The target is DNA polymerase subunit beta from an unclassified member of the Eubacteriales, possibly just one domain of it: MKEITPEIQQMLEELKEEVLKIAGSDVKKIILFGSYARGDYEEESDIDVMILVGSDNSKKYDNEIVDTQTDLCIKYGKVVMPLFYSYQYYKEKENSMPLYINVKNEGVTVYDAA

The starting binder is an antibody Fv, with a heavy and a light variable domain: VH: QVQLQESGPGLVKPSETLSLTCTVSGGSISSRGVFLGWIRQPPGKGLEWIGSIFPRGGSSYNPSLKSRVTISVDTSKNQFSLKMNSMTAADTAVYYCARVDLSRGKKSPDGGGRLFDYWGQGTLVTVSS VL: QSALTQPPSVSGAPGQRVAISCTGSSADVYTFGTVHWYQQLPRTAPKLLIYGNSRRPSGVPDRFSGSQSGTSASLVITGLQPEDEADYFCQSRDYITRVRVFGTGTKVTVL

Backbone model:
Amino acid sequence: MKEITPEIQQMLEELKEEVLKIAGSDVKKIILFGSYARGDYEEESDIDVMILVGSDNSKKYDNEIVDTQTDLCIKYGKVVMPLFYSYQYYKEKENSMPLYINVKNEGVTVYDAA
Amino acid sequence: QVQLQESGPGLVKPSETLSLTCTVSGGSISSRGVFLGWIRQPPGKGLEWIGSIFPRGGSSYNPSLKSRVTISVDTSKNQFSLKMNSMTAADTAVYYCARVDLSRGKKSPDGGGRLFDYWGQGTLVTVSS
Amino acid sequence: QSALTQPPSVSGAPGQRVAISCTGSSADVYTFGTVHWYQQLPRTAPKLLIYGNSRRPSGVPDRFSGSQSGTSASLVITGLQPEDEADYFCQSRDYITRVRVFGTGTKVTVL
Repeated sequence: MKEITPEIQQMLEELKEEVLKIAGSDVKKIILFGSYARGDYEEESDIDVMILVGSDNSKKYDNEIVDTQTDLCIKYGKVVMPLFYSYQYYKEKENSMPLYINVKNEGVTVYDAA
Repeated sequence: QVQLQESGPGLVKPSETLSLTCTVSGGSISSRGVFLGWIRQPPGKGLEWIGSIFPRGGSSYNPSLKSRVTISVDTSKNQFSLKMNSMTAADTAVYYCARVDLSRGKKSPDGGGRLFDYWGQGTLVTVSS
Repeated sequence: QSALTQPPSVSGAPGQRVAISCTGSSADVYTFGTVHWYQQLPRTAPKLLIYGNSRRPSGVPDRFSGSQSGTSASLVITGLQPEDEADYFCQSRDYITRVRVFGTGTKVTVL
């Protein structure tokens, strides 16, 4: 349906660059999901981004992303939701947990370390 | 109309803990487009960022203060708080709470952006014996 | 080291143009090149004036404009009015420490 605009593509590129600075080689994959990935987003829709990391304790990045998240939200006038999850747990549950099934089926890959 | 009001003690003894609360009316603090913060200003001086929090996400703190500062959110009371340990005279300042919203609607008619900020009036905290 | 340097003061007559610089120490911009500006009227809380380098919140007159280039940013006030007499602070994220930092502040005096 709706395509990702060049502005949103630039925002995702900037997010990717900052995430790689924060977490380095621990980043395995970055996936856009939700309404922006499906193409049915509205003006007020959140931009949901899953960041899959090798560390089992993915929550250690929740605080480190806050300044990047704030800057992107303000710069682009959009609500950006960068969410850190365990890559290993995602791979184990990608066919069984509803969120991960949706991400696998509908997600748009922004970055893949492989 | 969104309004913020700081509350807490105006006088704190050296080495004690400051506890301030910001009460928000006219809008929920738990919306995803809401960003909350604490800023202080020593009398006659410039602004210093203390820390920020997304109520549905993480928090970030000024590294010079991080070891003694905690920001917390109580969504049931529509409040957020600042706790600062080990106060010294150098911490005497006006303390502001602030909120930033992203408008989720169309751009305003005057061509202005969709970002709005709201501040409390500030509360002077004096650290003195 | 995390300083955003502003001139301590600038002045102009009503109707004139004034510019306020905000200069960082970093040669490279890694945090989106994003600078925000706050106005603080006497005895009041600060208020966002410019965000995202050049965007105005609703209600801010278009005589206020912002720009950013390299490690420097500028706030320009055209058609200076008496109510513009205030302190102005830039804010950005320090390239090295990644912490949010306010500039040193500029007092605008309307002559």

Structures and binding outcomes here are all computed predictions, not measurements. Residues are numbered sequentially along each chain, not by an antibody scheme.

The modelled site centers on the target's helical stretch from D62 to K75, flanked by loops at E44 to D46 and G77 to V79. It mixes acidic residues (D46, D67, D71) with less polar ones (V66, C73, I74, V79). In the starting model, heavy R32 paired with D46 and D48, while light R93 and R100 formed salt bridges to D71 and to D67 and D71. Heavy F54 lay on V66, Q69 and T70, and heavy L102 and L115 covered C73, I74 and V79.

## Variant 1: heavy L102F, light R93I

This variant combined L to F at heavy position 102 with R to I at light position 93, both in CDR3 loops. The old leucine packed against target C73 and V79; the old arginine lay on D67 and formed a salt bridge with D71. The pair was predicted to destabilize the complex severely, so the start remained the parent. The model settled on no reliable placement, leaving no new contacts to interpret. Losing a positive charge opposite D71 probably hurt, but the edits were not separated.

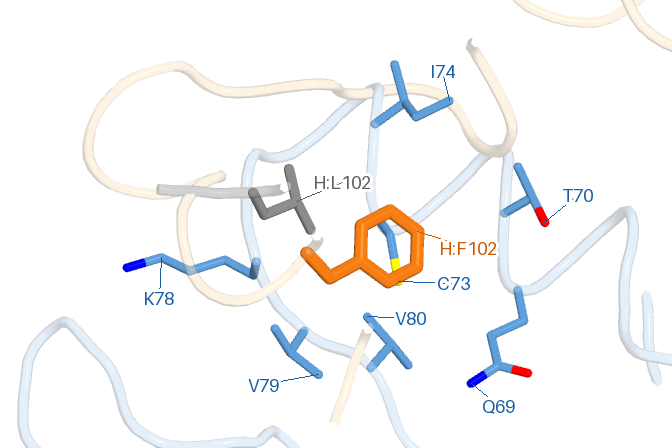
Heavy L102F laid onto the earlier pose, with the old side chain gray, the new one orange and target residues Q69, T70, C73, I74, K78, V79 and V80 blue. The close-ups each come from a single predicted structure, whose polar contacts are dashed; the discussion ignores those that don't recur across predictions.

## Variant 2: heavy F35L, heavy S103G

Here F became L at heavy position 35 (CDR-H1), where the ring packed on target T70, and S became G at heavy position 103 (CDR-H3), which had no steady contact. The modelled interface improved, and this became the parent. L35 stayed on T70, and G103 lightly brushed C73, G77, K78 and V79. Neighboring heavy L102 gained T70 and I74 but gave up V79, and light R55 lost its salt bridge to E7. The smaller side chains may have let L102 settle differently; which edit mattered is unknown.

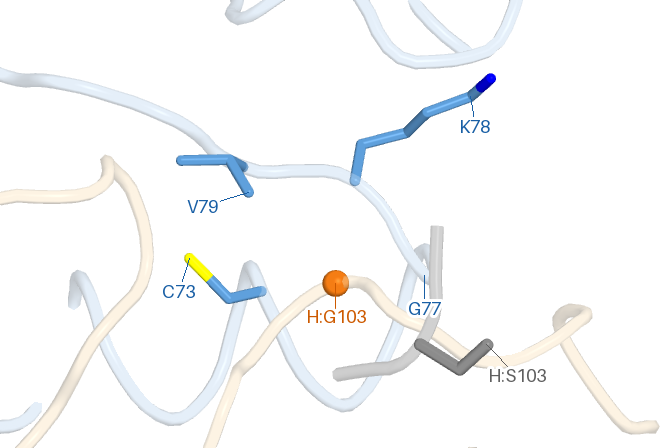
Heavy S103G, with the old binder laid onto the new pose and target residues C73, G77, K78 and V79.

## Variant 3: heavy L102M, light H36Y

Heavy position 102 went from L to M, and light position 36 (CDR-L1) from H to Y. In the parent, L102 packed on target T70, C73 and I74, while H36 only grazed I74. The double edit ranked worse and was dropped. M102 kept C73 and I74 but lost T70. Y36 packed on I74 and hydrogen-bonded to D71, and heavy R114 gained a salt bridge with E43 while sitting near the like-charged K78. The added contacts don't explain the decline, though the lost T70 contact may have contributed.

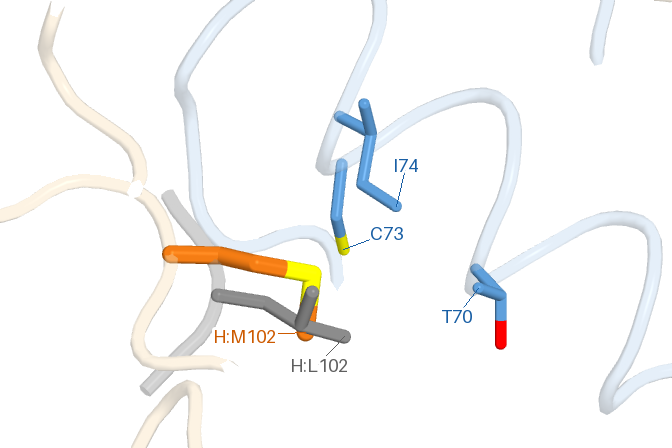
Heavy L102M beside target residues T70, C73 and I74.

## Variant 4: light T34L, light V99R

Light position 34 (CDR-L1) changed from T to L, and light position 99 (CDR-L3) from V to R. T34 had barely reached target I74, and V99 had no steady contact. This variant was expected to be a stronger binder and became the parent. L34 now packed on I74 and K75, whereas R99 still made no steady contact. Extra nonpolar contact from L34 is the likelier reason, but R99 was never tested alone.

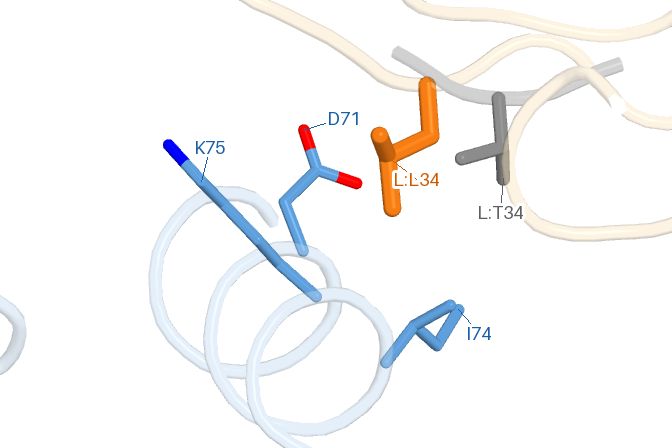
Light T34L beside target residues D71, I74 and K75.

## Variant 5: heavy F54L, heavy S60E

Two CDR-H2 edits came together: F to L at heavy position 54, which packed on target V66 and Q69, and S to E at heavy position 60, which packed on V66 and hydrogen-bonded to D67. The complex was predicted to be strongly destabilized, and the parent stood. No dependable pose emerged. A glutamate facing D67 would likely be repelled, and leucine offers less surface than phenylalanine; their shares can't be divided.

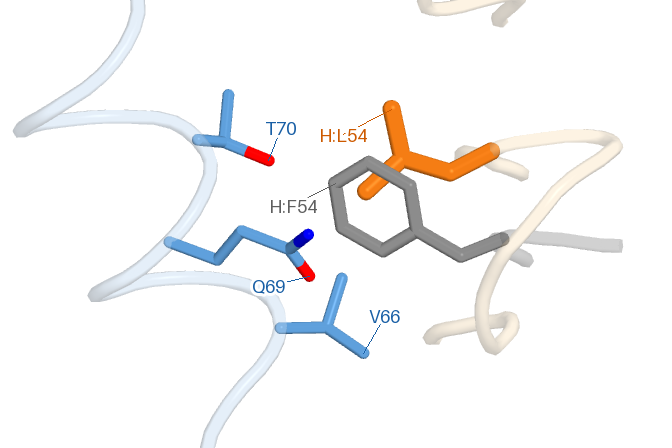
Heavy F54L beside target residues V66, Q69 and T70.

## Variant 6: heavy G58E, heavy S59D

Also in CDR-H2, G became E at heavy position 58 and S became D at heavy position 59. G58 sat lightly against target D62, N63 and V66, and the backbone of S59 hydrogen-bonded to N63. The variant ranked far worse and was set aside. Again the model gave no trustworthy arrangement. Two new negative charges near D62 are a plausible cause.

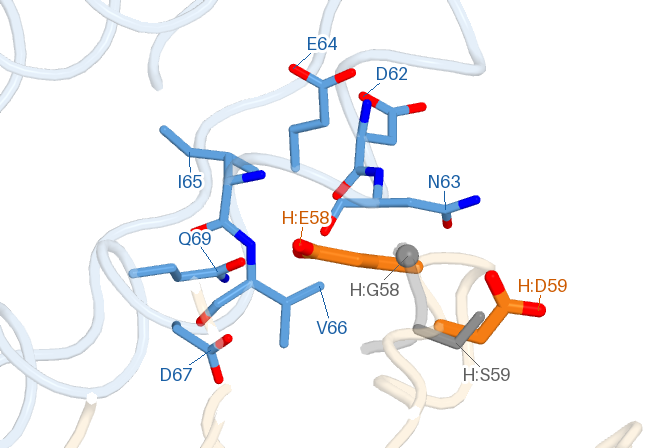
Heavy G58E and S59D laid onto the earlier pose, with target residues D62, N63, E64, I65, V66, D67 and Q69.

## Variant 7: light R98H

This single edit took light position 98 (CDR-L3) from R to H. In the parent, R98 made only light contact with target E18 and D67. Even so, the modelled interface deteriorated sharply, and the parent was kept. H98 still brushed D67 but no longer reached E18. Histidine is shorter and less reliably charged, so weaker attraction to these acids is a reasonable inference.

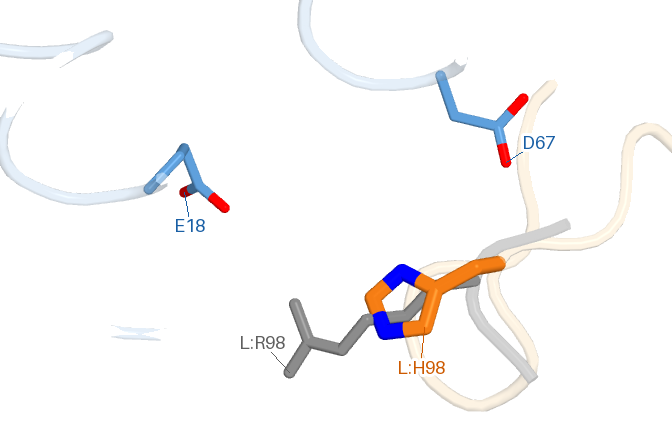
Light R98H beside target residues E18 and D67.

## Variant 8: heavy S59A

Heavy position 59 changed alone, from S to A. The serine's one listed contact was a hydrogen bond from its backbone to target N63. The edit was predicted to stabilize the complex, and the variant became the parent. A59 kept that backbone bond, and heavy L115 regained its packing on I74. The serine hydroxyl had no listed role, so losing it probably cost little; the contacts don't fully explain the gain.

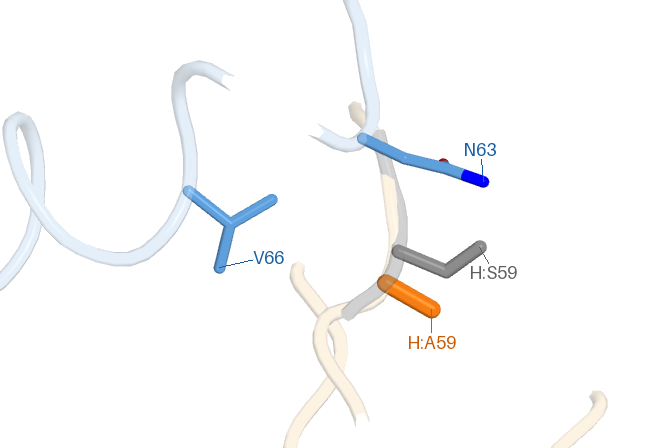
Heavy S59A beside target residues N63 and V66.

## Variant 9: heavy A59N

The same position then went from A to N, starting from an alanine whose backbone bonded to target N63. This variant was expected to be a weaker binder, and A59 stayed. Yet N59 kept the backbone bond and added a second hydrogen bond to N63, while heavy F54 gained T70. The contacts don't explain the loss; more hydrogen bonds did not mean a better prediction.

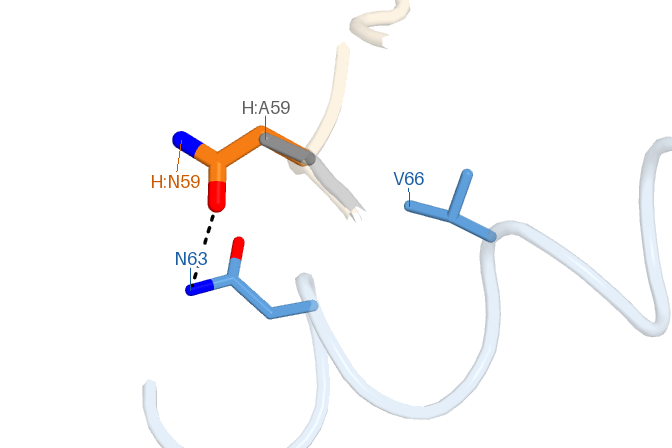
Heavy A59N beside target residues N63 and V66.

## Variant 10: heavy G58H

Heavy position 58 was edited alone, from G to H. The glycine lay lightly against target D62, N63 and V66. The variant ranked far worse, leaving the parent unchanged. H58 packed on D62, so a new contact did not compensate. The likely problem is bulk where glycine has no side chain.

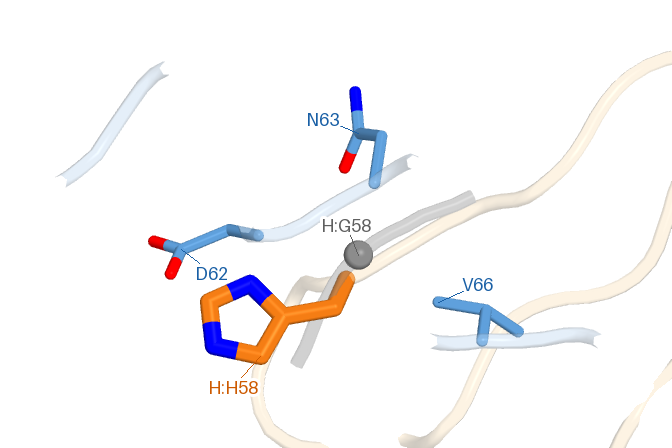
Heavy G58H beside target residues D62, N63 and V66.

## Variant 11: heavy L102Q, light R100W

L became Q at heavy position 102, which packed on target T70, C73 and I74. R became W at light position 100 (CDR-L3), where the side chain hydrogen-bonded to the backbone of D67 and formed salt bridges with D67 and D71. Together they were predicted to destabilize the complex severely, and the parent held. The binder shifted: Q102 merely skimmed C73 and V79, W100 packed on T70, and heavy L35 and L115 and light L34 lost contacts. Light Y95 and R98 gained some. Swapping nonpolar for polar and charged for neutral probably suited neither spot.

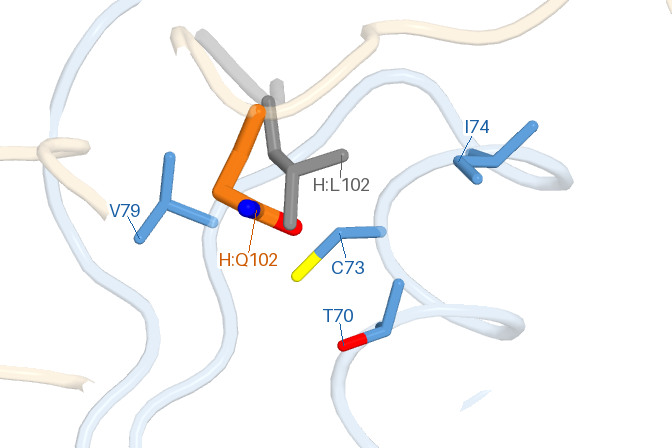
Heavy L102Q beside target residues T70, C73, I74 and V79.

## Variant 12: heavy F54Y, light R93F

Heavy position 54 went from F to Y, and light position 93 from R to F. F54 packed on target V66 and Q69; R93 packed on D67 and paired with D71. The modelled interface deteriorated greatly, so neither edit was carried forward. The binder adopted a different pose, with Y54 on T70 and C73 and F93 on M81 and L83. Loss of the charge pair with D71 is a likely contributor.

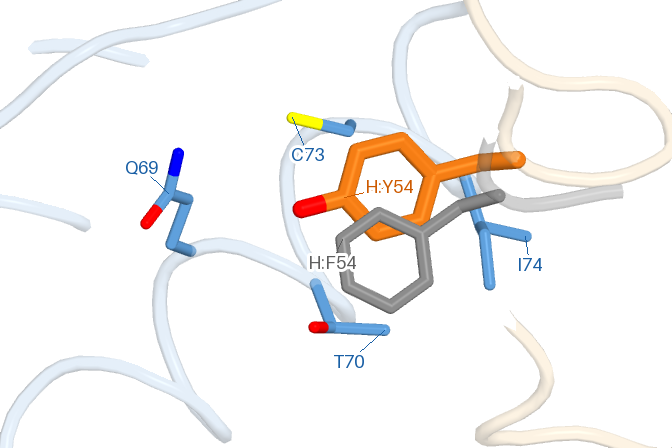
Heavy F54Y, with the old binder laid onto the new pose and target residues Q69, T70, C73 and I74.

## Variant 13: heavy L35Y, light H36V

L became Y at heavy position 35, which packed on target T70, and H became V at light position 36, which packed on I74. This variant ranked far worse, and the parent remained. Y35 still touched T70, but V36 made no steady contact. Heavy L102 lost T70 and I74, and light R100 lost its salt bridge to D67. The larger Y35 may have disturbed its surroundings, though V36 could equally be to blame.

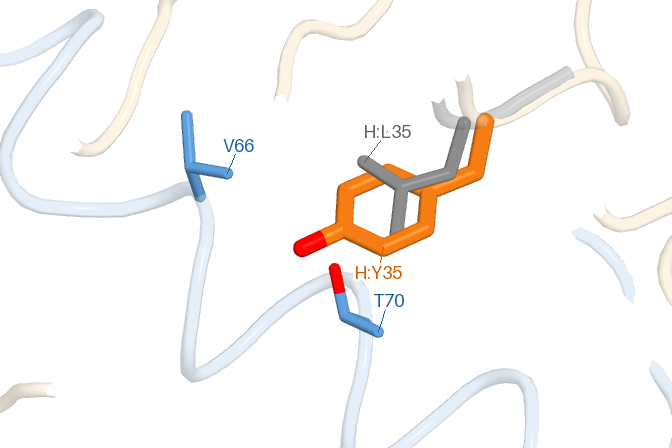
Heavy L35Y beside target residues V66 and T70.

## Variant 14: heavy R32H, heavy S60I

Heavy position 32 (CDR-H1) changed from R to H, and heavy position 60 from S to I. R32 packed on target D46, formed a salt bridge with it, and hydrogen-bonded through its side chain to the backbone of E44. S60 packed on V66 and hydrogen-bonded to D67. The pair was expected to be a much weaker binder, and the parent was retained. In a shifted pose, H32 had no steady contact and I60 packed on V79; heavy L35 and light L34 also lost contacts. Losing arginine's charge near D46 probably mattered.

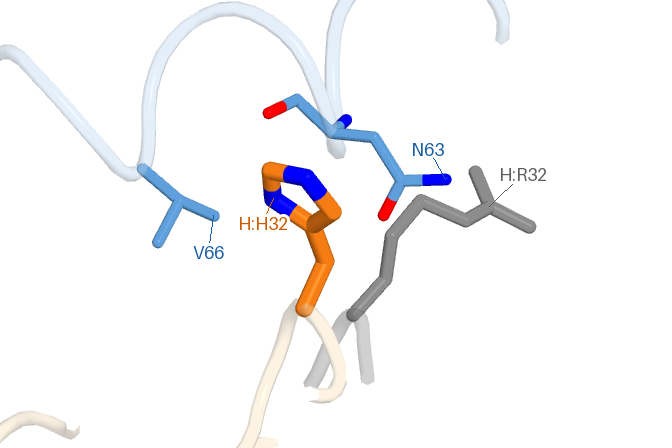
Heavy R32H, with the old binder laid onto the new pose and target residues N63 and V66.

## The best design and what this target wants

The best design overall was the parent set by variant 8, carrying heavy F35L, S59A and S103G with light T34L and V99R. It was predicted to be far better than the start: VH: QVQLQESGPGLVKPSETLSLTCTVSGGSISSRGVLLGWIRQPPGKGLEWIGSIFPRGGASYNPSLKSRVTISVDTSKNQFSLKMNSMTAADTAVYYCARVDLGRGKKSPDGGGRLFDYWGQGTLVTVSS VL: QSALTQPPSVSGAPGQRVAISCTGSSADVYTFGLVHWYQQLPRTAPKLLIYGNSRRPSGVPDRFSGSQSGTSASLVITGLQPEDEADYFCQSRDYITRRRVFGTGTKVTVL

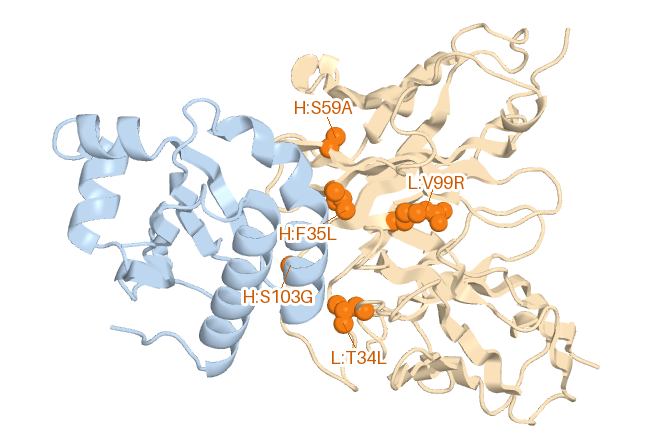
The whole final complex, with the target pale blue, the binder pale orange, and the side chains that differ from the start shown as orange spheres.

The predictions favor arginines facing the target's acids: heavy R32 at D46, and light R93 and R100 at D67 and D71. Replacements there always came with a second edit, so the support is indirect. Light R98 has cleaner evidence, since histidine alone was sharply worse.

They also favor nonpolar side chains over the helix. Leucine at heavy 102 outranked phenylalanine, methionine and glutamine, and phenylalanine at heavy 54 outranked leucine and tyrosine, though always in paired edits. Leucine at heavy 35 and light 34 arrived in improved pairs. At light 36, histidine outlasted tyrosine and valine, again only in pairs.

Near N63, the predictions favor little bulk: glycine at heavy 58, and alanine at heavy 59, which did better than serine or asparagine in single edits. Serine at heavy 60, beside V66 and D67, outranked glutamate and isoleucine, with the same doubt about paired edits. The things to avoid are added acids near D62 and D67, lost arginines, and side chains added at heavy 58, even when they bring a new contact.